Mutating a nanobody against a Bacillales phage head-tail adapter protein

The target is a phage head-tail adapter protein from Bacillales.

Target sequence: MPSLKPSVGDNHNISLDDVCDLITVDTELDNLNQPVIKEEHPRQLFCARLNVSRAEFAAAGQLGLKPDLVLAVDSDEYDGENQIDYAGKRYAVYRDYLRTDGYTELYCEVKAGVHKNKPPD

Starting nanobody, numbered sequentially along the chain: QWQLVESGGGLVQAGGSLRLSCTASGFTVSRLVVGWYRQTAGNEREWVAFIYIGGNTKYADSVKGRFTISRDNAKNTVYLQMNSLKPEDTAVYYCAAADFDENLLSWGQGTPVTVSS

Predicted starting complex, target first:
Amino acid sequence: MPSLKPSVGDNHNISLDDVCDLITVDTELDNLNQPVIKEEHPRQLFCARLNVSRAEFAAAGQLGLKPDLVLAVDSDEYDGENQIDYAGKRYAVYRDYLRTDGYTELYCEVKAGVHKNKPPD
Amino acid sequence: QWQLVESGGGLVQAGGSLRLSCTASGFTVSRLVVGWYRQTAGNEREWVAFIYIGGNTKYADSVKGRFTISRDNAKNTVYLQMNSLKPEDTAVYYCAAADFDENLLSWGQGTPVTVSS
């Protein structure tokens, strides 16, 4: 049973034993016609943190992108969200990659800041 | 052979607007990470805005609220809408894109923008 299901072995495979929040944001224009965040909708998923490959560092680095985080999630659970909260930080997904083993890799850069409407007290 | 062609640069008065276009050929922009960069005389090229494959965007602090990057998949084009332009926005603007699946990086030729006071 070594097959493509190396994920079942877990020694060199993915085990979704961590959690993240996939974020959907609603935006609106303020009085200066600038987009601001109206509301955020988190959805929690199991995930696994993966190492960033040398190839990813090289390719992203040529554009000045920083691959700060790579997460694996169950492909059936991922709906294309492009923001993630993980380990106390907000990230933007700059690309994803669908693996053949049922996981999707999310390649992320830490967000420097997020404009949003403050919820009422 | 894929290429990026910028257009839309020119001379504009401070406070005015311009829209830069970056049209791709030989690939599909929705499968690329696309960024706009600018370079002033004697300085390093600096990033301005990105649009990621999933459509999320980011902006340099100096342009937030004034510039908007967007993508039109039907026209295979990425835009940079530049509003409330300032003389310090004067630069040659470059489009760059990466296709991570093909390990390809391409730059456009640059389009000059001059903002007069």

All structures and binding effects here are predictions from computer-modelled interfaces, not measurements.

Step 1 changes nanobody Lys58 to Arg and Leu105 to Ile. Lys58, in CDR2, forms a salt bridge with target Glu109, while Leu105, in CDR3, rests against target Gln62 and Leu63. The variant is predicted to bind more tightly and becomes the incumbent, the design that further mutations build on. Both new residues keep the same partners, so the gain may reflect a better fit at either site.

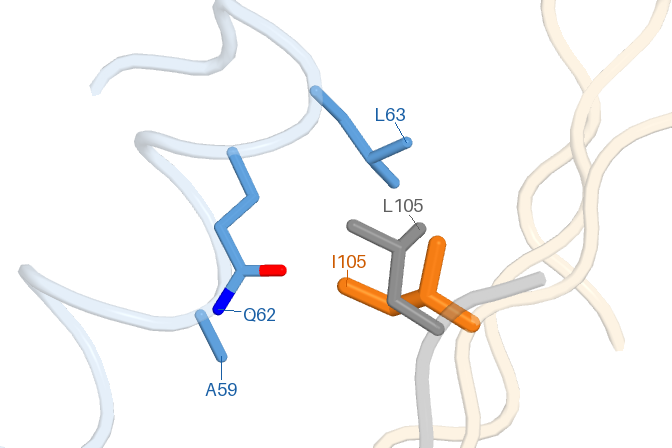
Leu105 to Ile beside target Ala59, Gln62 and Leu63, with the old side chain gray, the new one orange and target residues blue. Each close-up shows one of several predicted models, with close polar atoms joined by dashes; some don't hold up in repeat predictions, and the text doesn't count them.

Step 2 tries Ile53 to Trp and Gly55 to Ser in CDR2. Ile53 shares a backbone hydrogen bond with target Tyr94 and leans on Arg95, while Gly55 only grazes target Asn82. The pair is predicted to weaken binding greatly. No reliable bound arrangement emerges, perhaps because a bulky indole or the loss of glycine's flexibility disturbs the pairing with the target strand.

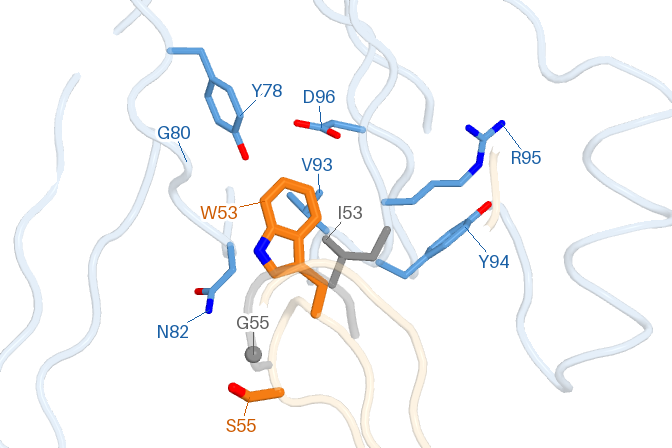
Ile53 to Trp and Gly55 to Ser near target Asn82, Tyr94 and Arg95.

Step 3 mutates Leu104 to Lys, at a CDR3 position with no lasting target contact. Predicted binding is much weaker, so the incumbent stays. The nanobody cannot be placed with confidence, and direct contacts do not explain why.

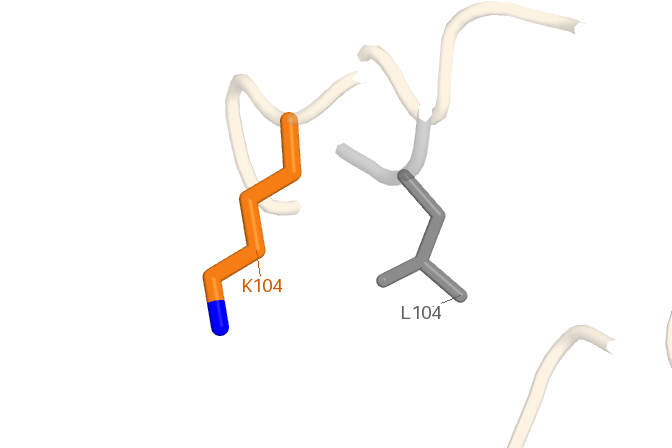
Leu104 to Lys, with no target residue near enough to show.

Step 4 combines Ala98 to Leu with Leu104 to Lys in CDR3. Ala98 touches target Leu63, and Leu104 has no steady partner. This variant is also predicted to bind far more weakly, and its placement is uncertain. Leucine might crowd the target helix, but Lys104 alone already produces a large loss here.

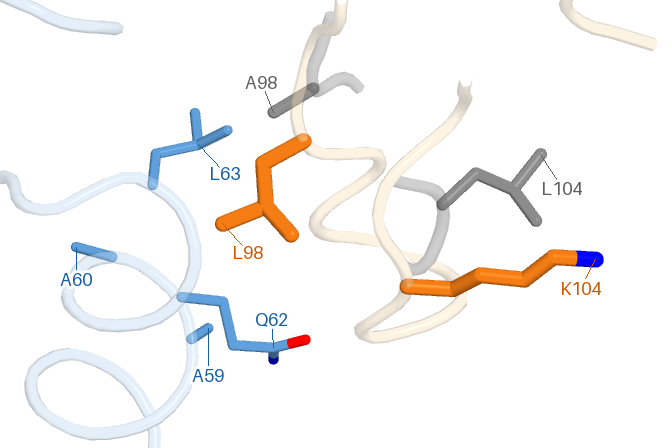
Ala98 to Leu and Leu104 to Lys, with target Ala59, Ala60, Gln62 and Leu63.

Step 5 changes Tyr52 to Phe and Ile53 to Thr in CDR2. Tyr52 lies against target Leu65, Ala92, Val93 and Tyr94 and hydrogen bonds to Glu109. Ile53 pairs with the backbone of target Tyr94 and touches Arg95. Together the mutations are predicted to strengthen binding greatly, and both are carried forward.

Phe52 gives up the hydrogen bond and sits against target Leu65, Tyr94 and Glu109. Thr53 keeps the isoleucine's contacts and adds a hydrogen bond to the backbone of target Tyr94. Elsewhere, nanobody Asn56 gains a hydrogen bond to the backbone of target Val93, Phe100 reaches target Leu63, and Asp101 meets target Tyr97. A small hydroxyl side chain suits an exposed strand backbone, and the loop may now seat better, though this step cannot divide the credit.

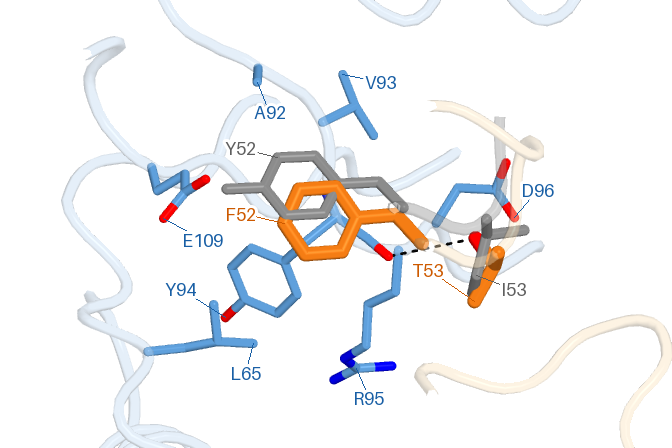
Tyr52 to Phe and Ile53 to Thr among target Leu65, Tyr94, Arg95 and Glu109.

Step 6 pairs Phe50 to Val in CDR2 with Phe100 to Gln in CDR3. Phe50 covers target Leu63 and Leu65. Phe100 fits between the target's helix (Glu56, Ala59, Ala60, Leu63) and strand (Tyr94, Arg95). The result is predicted to bind much more weakly. There is no dependable complex to inspect, but removing both rings probably strips out much of the hydrophobic contact.

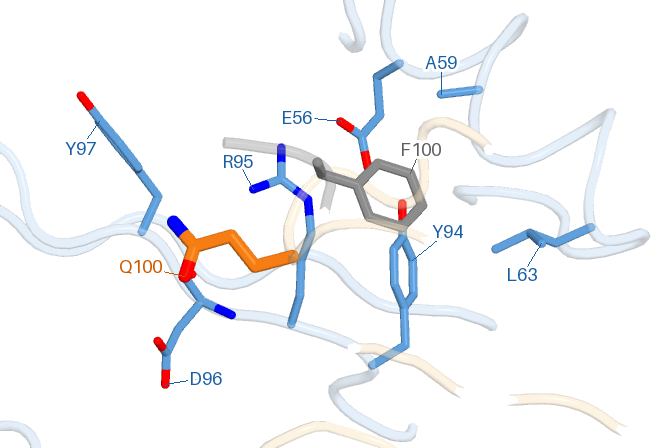
Phe100 to Gln, overlaid on the earlier design's pose, near target Glu56, Leu63, Tyr94 and Arg95.

Step 7 tests Phe52 to Tyr with Phe100 to Gln. Phe52 touches target Leu65, Tyr94 and Glu109, and Phe100 spans the target's helix and strand. Predicted binding weakens sharply, with no settled placement. Gln100 is shared with the previous step and is a plausible cause, since a polar amide poorly replaces an aromatic ring, but it is not tested alone.

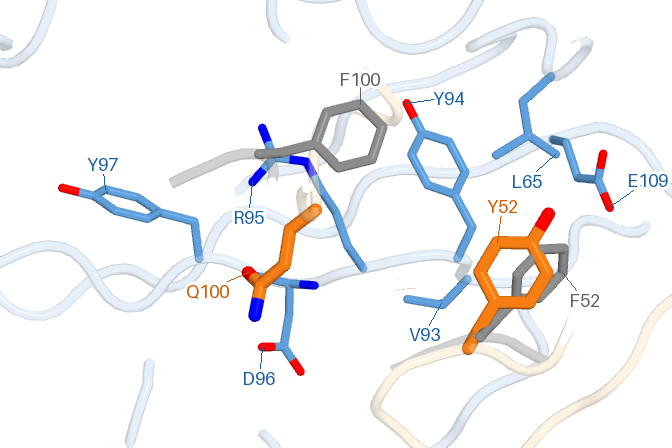
Phe100 to Gln and Phe52 to Tyr, overlaid on the earlier design's pose, with target Leu65, Tyr94, Arg95 and Glu109.

Step 8 makes Phe100 to Trp and Asp101 to Glu. Phe100 sits between the target's helix and strand, while its CDR3 neighbour Asp101 forms a salt bridge with target Arg95 and touches Tyr97. The mutations are predicted to weaken binding severely, and the new contacts cannot be trusted. Aromatic character and charge are both preserved, which suggests that size matters at one or both positions.

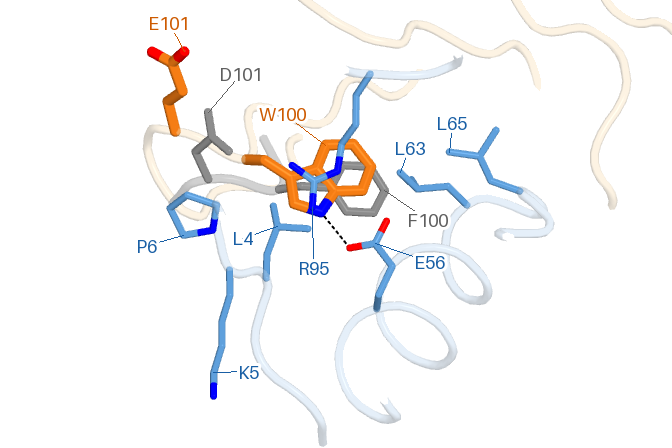
Phe100 to Trp and Asp101 to Glu, with target residues including Glu56, Leu63, Leu65 and Arg95.

Step 9 changes Asn56 to Asp and Phe100 to Val. Asn56, in CDR2, touches target Asn82 and hydrogen bonds to the backbone of Val93, while Phe100 reaches from target Ala59 to Tyr94. The variant is predicted to bind far more weakly and finds no convincing orientation. Valine may be too short to span that gap, and aspartate lacks asparagine's side-chain hydrogen bond donor.

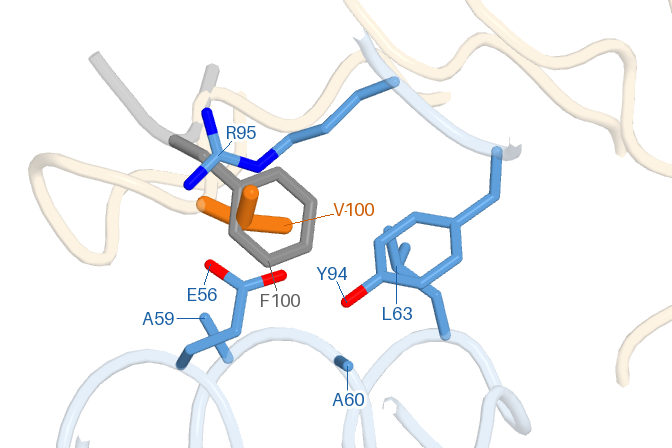
Phe100 to Val beside target Glu56, Ala59, Ala60, Leu63, Tyr94 and Arg95.

Step 10 tries Phe50 to Tyr and Phe100 to Ile, replacing two rings that both touch target Leu63. Much weaker binding is predicted, without a reliable complex. The added hydroxyl may sit badly against the target's leucines, or isoleucine may not fill the space of a flat ring. Every Phe100 replacement has fared poorly, though always alongside another mutation.

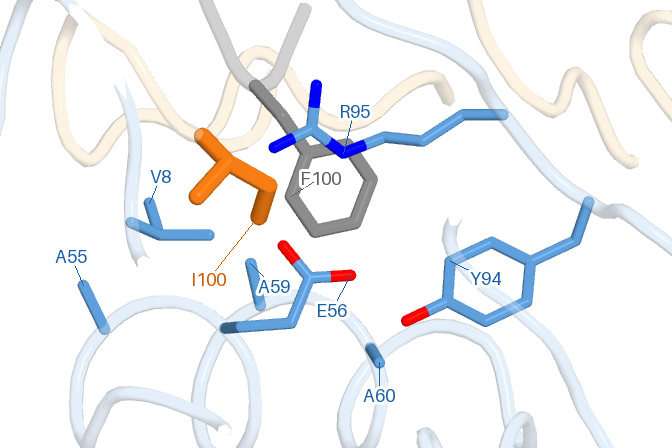
Phe100 to Ile near target Glu56, Ala59, Ala60, Tyr94 and Arg95.

Step 11 mutates only Phe52 to Tyr, where the ring meets target Leu65, Tyr94 and Glu109. This is predicted to weaken binding, so Phe52 stays. Tyr52 contacts target Leu65, Val93 and Tyr94 and recovers the hydrogen bond to Glu109, which may not repay the cost of pulling water off both polar groups. Since this loss is smaller than the gain in step 5, Thr53 probably contributes too.

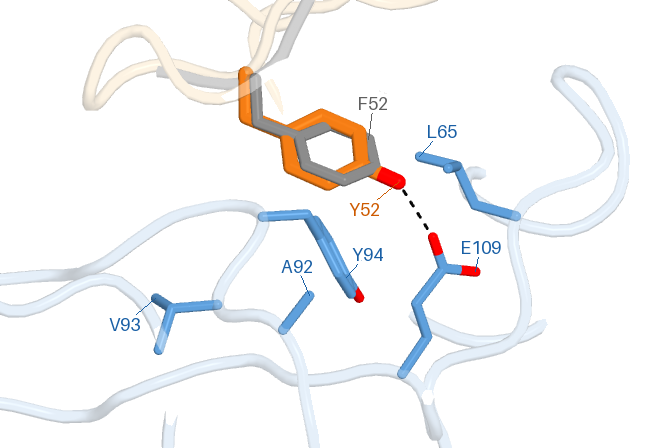
Phe52 to Tyr beside target Leu65, Ala92, Val93, Tyr94 and Glu109.

Step 12 combines Phe52 to Tyr with Arg58 to Tyr. Both old residues touch target Glu109, with Arg58 making the salt bridge and also hydrogen bonding to the backbone of target Val110. The combination is predicted to bind much more weakly, and its bound geometry is unresolved. The drop exceeds that for Tyr52 alone, suggesting a cost from losing the positive charge or adding a ring at position 58.

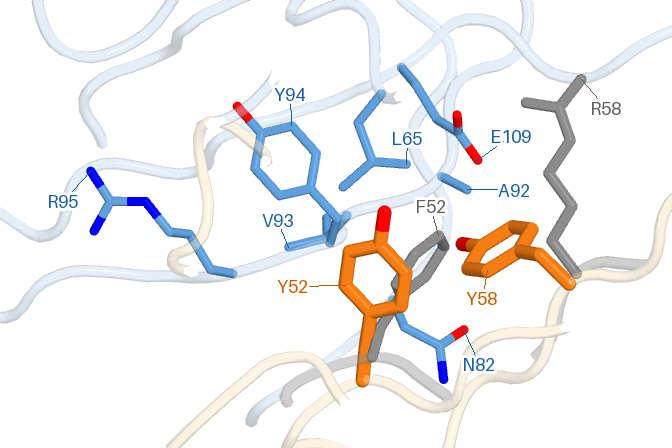
Arg58 to Tyr and Phe52 to Tyr, overlaid on the earlier design's pose, near target Leu65, Tyr94 and Glu109.

Step 13 applies Leu104 to Lys to the current incumbent, in which Leu104 still has no steady target contact. The variant is predicted to bind more tightly and becomes the new incumbent. Lys104 finds no consistent partner either, so contacts do not explain the reversal from step 3. The two backgrounds differ only at nanobody positions 52 and 53, showing how much a mutation's predicted effect can depend on another loop.

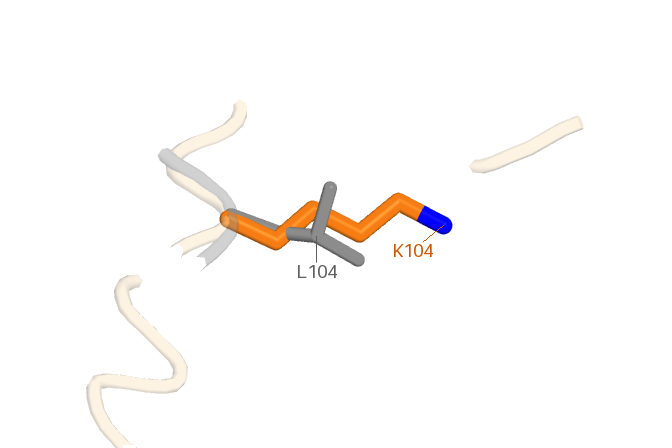
Leu104 to Lys, with no target residue within drawing range.

Step 14 changes Asp101 to Arg. The aspartate forms a salt bridge with target Arg95 and rests against Tyr97. This single mutation is predicted to weaken binding greatly. Arg101 still touches target Tyr97, but the salt bridge is gone, and a positive charge beside target Arg95 probably adds repulsion.

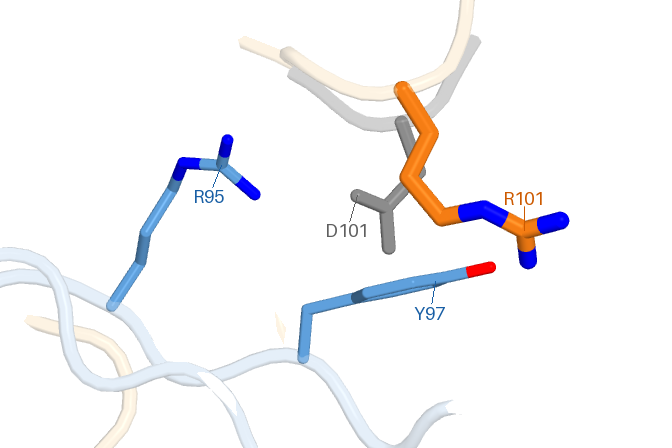
Asp101 to Arg beside target Arg95 and Tyr97.

Step 15 tests Arg31 to Asn in CDR1 and Arg58 to Asn in CDR2. The arginines form salt bridges with target Asp96 and Glu109, respectively. The variant is predicted to bind far more weakly. Asn31 has no lasting contact, and Asn58 makes only a hydrogen bond to target Glu109. Nanobody Phe52 trades target Glu109 for Ala92, Val33 picks up target Leu63, and Asn56 hydrogen bonds to the backbone of target Asn82. These additions apparently cannot make up for the lost charge pairs.

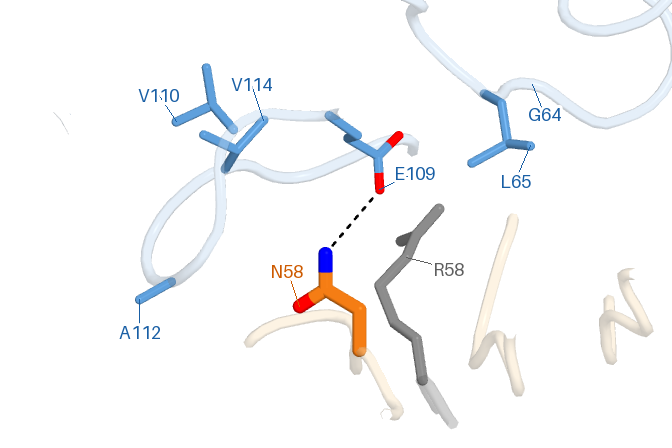
Arg58 to Asn near target Leu65, Glu109 and Val110.

Step 16 pairs Arg31 to Asn with Ile105 to Glu. Arg31 pairs with target Asp96, and Ile105 lies against target Gln62 and Leu63. Predicted binding is much weaker, and no trustworthy complex forms. Losing the salt bridge, placing a carboxylate beside a leucine, or both could be responsible.

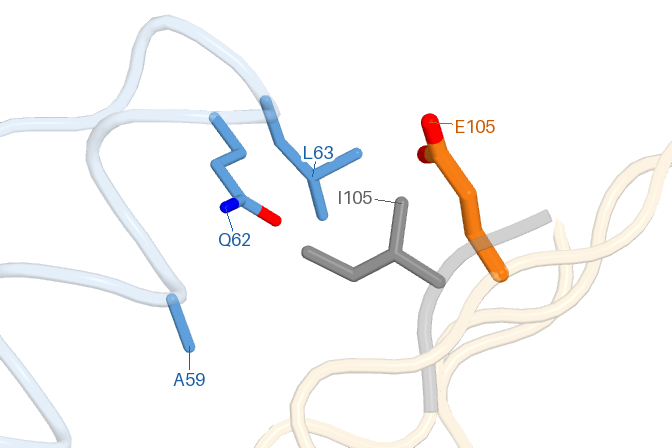
Ile105 to Glu beside target Ala59, Gln62 and Leu63.

Step 17 mutates Val33 to Tyr in CDR1, where the valine touches target Tyr94. The change is predicted to weaken binding sharply. The nanobody has no clear placement, most likely because the large ring does not fit a space suited to valine.

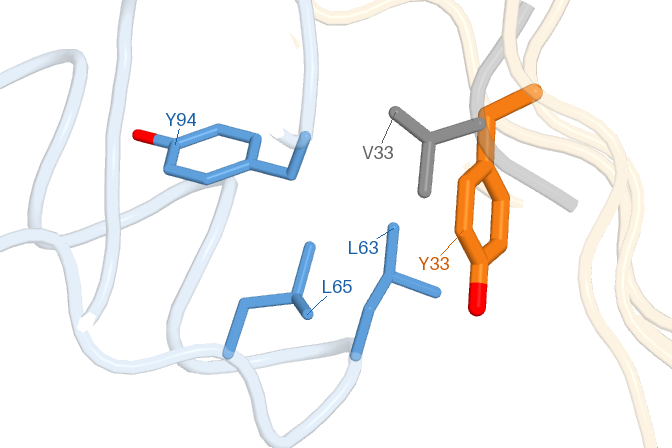
Val33 to Tyr near target Leu63, Leu65 and Tyr94.

The best design overall is the incumbent from step 13, which is predicted to bind far more tightly than the start and has a confidently modelled interface. It carries Tyr52 to Phe, Ile53 to Thr, Lys58 to Arg, Leu104 to Lys and Leu105 to Ile.

Final nanobody: QWQLVESGGGLVQAGGSLRLSCTASGFTVSRLVVGWYRQTAGNEREWVAFIFTGGNTRYADSVKGRFTISRDNAKNTVYLQMNSLKPEDTAVYYCAAADFDENKISWGQGTPVTVSS

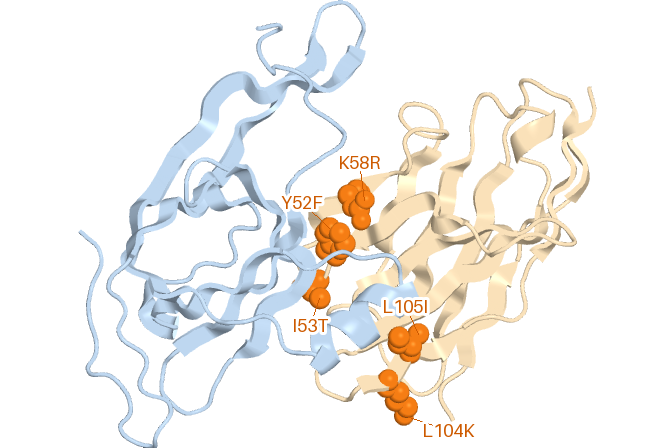
The whole final complex, with the target pale blue, the nanobody pale orange and side chains that differ from the start as orange spheres.

Against this target, the predictions favor a closely fitted hydrophobic face over target Leu63, Leu65 and Tyr94. On the nanobody, that means phenylalanines at 50, 52 and 100, small side chains at 33 and 98, and an aliphatic one at 105, with framework Tyr37 hydrogen bonding to the backbone of target Leu63. Compact polar residues, Thr53 and Asn56, suit the backbone of target Tyr94 and Val93. Complementary charges complete the interface: nanobody Arg31, Arg58 and Asp101 face target Asp96, Glu109 and Arg95, respectively.

The clearest things to avoid in the nanobody, each predicted from a single mutation, are a bulky ring at 33, a tyrosine hydroxyl at 52 and a positive charge at 101. Replacing Phe50, Phe100 or the arginines at 31 and 58 also looks unfavorable, though that evidence comes from paired mutations. Lysine at 104 is favored only with Phe52 and Thr53 in place, so it needs rechecking in any other background.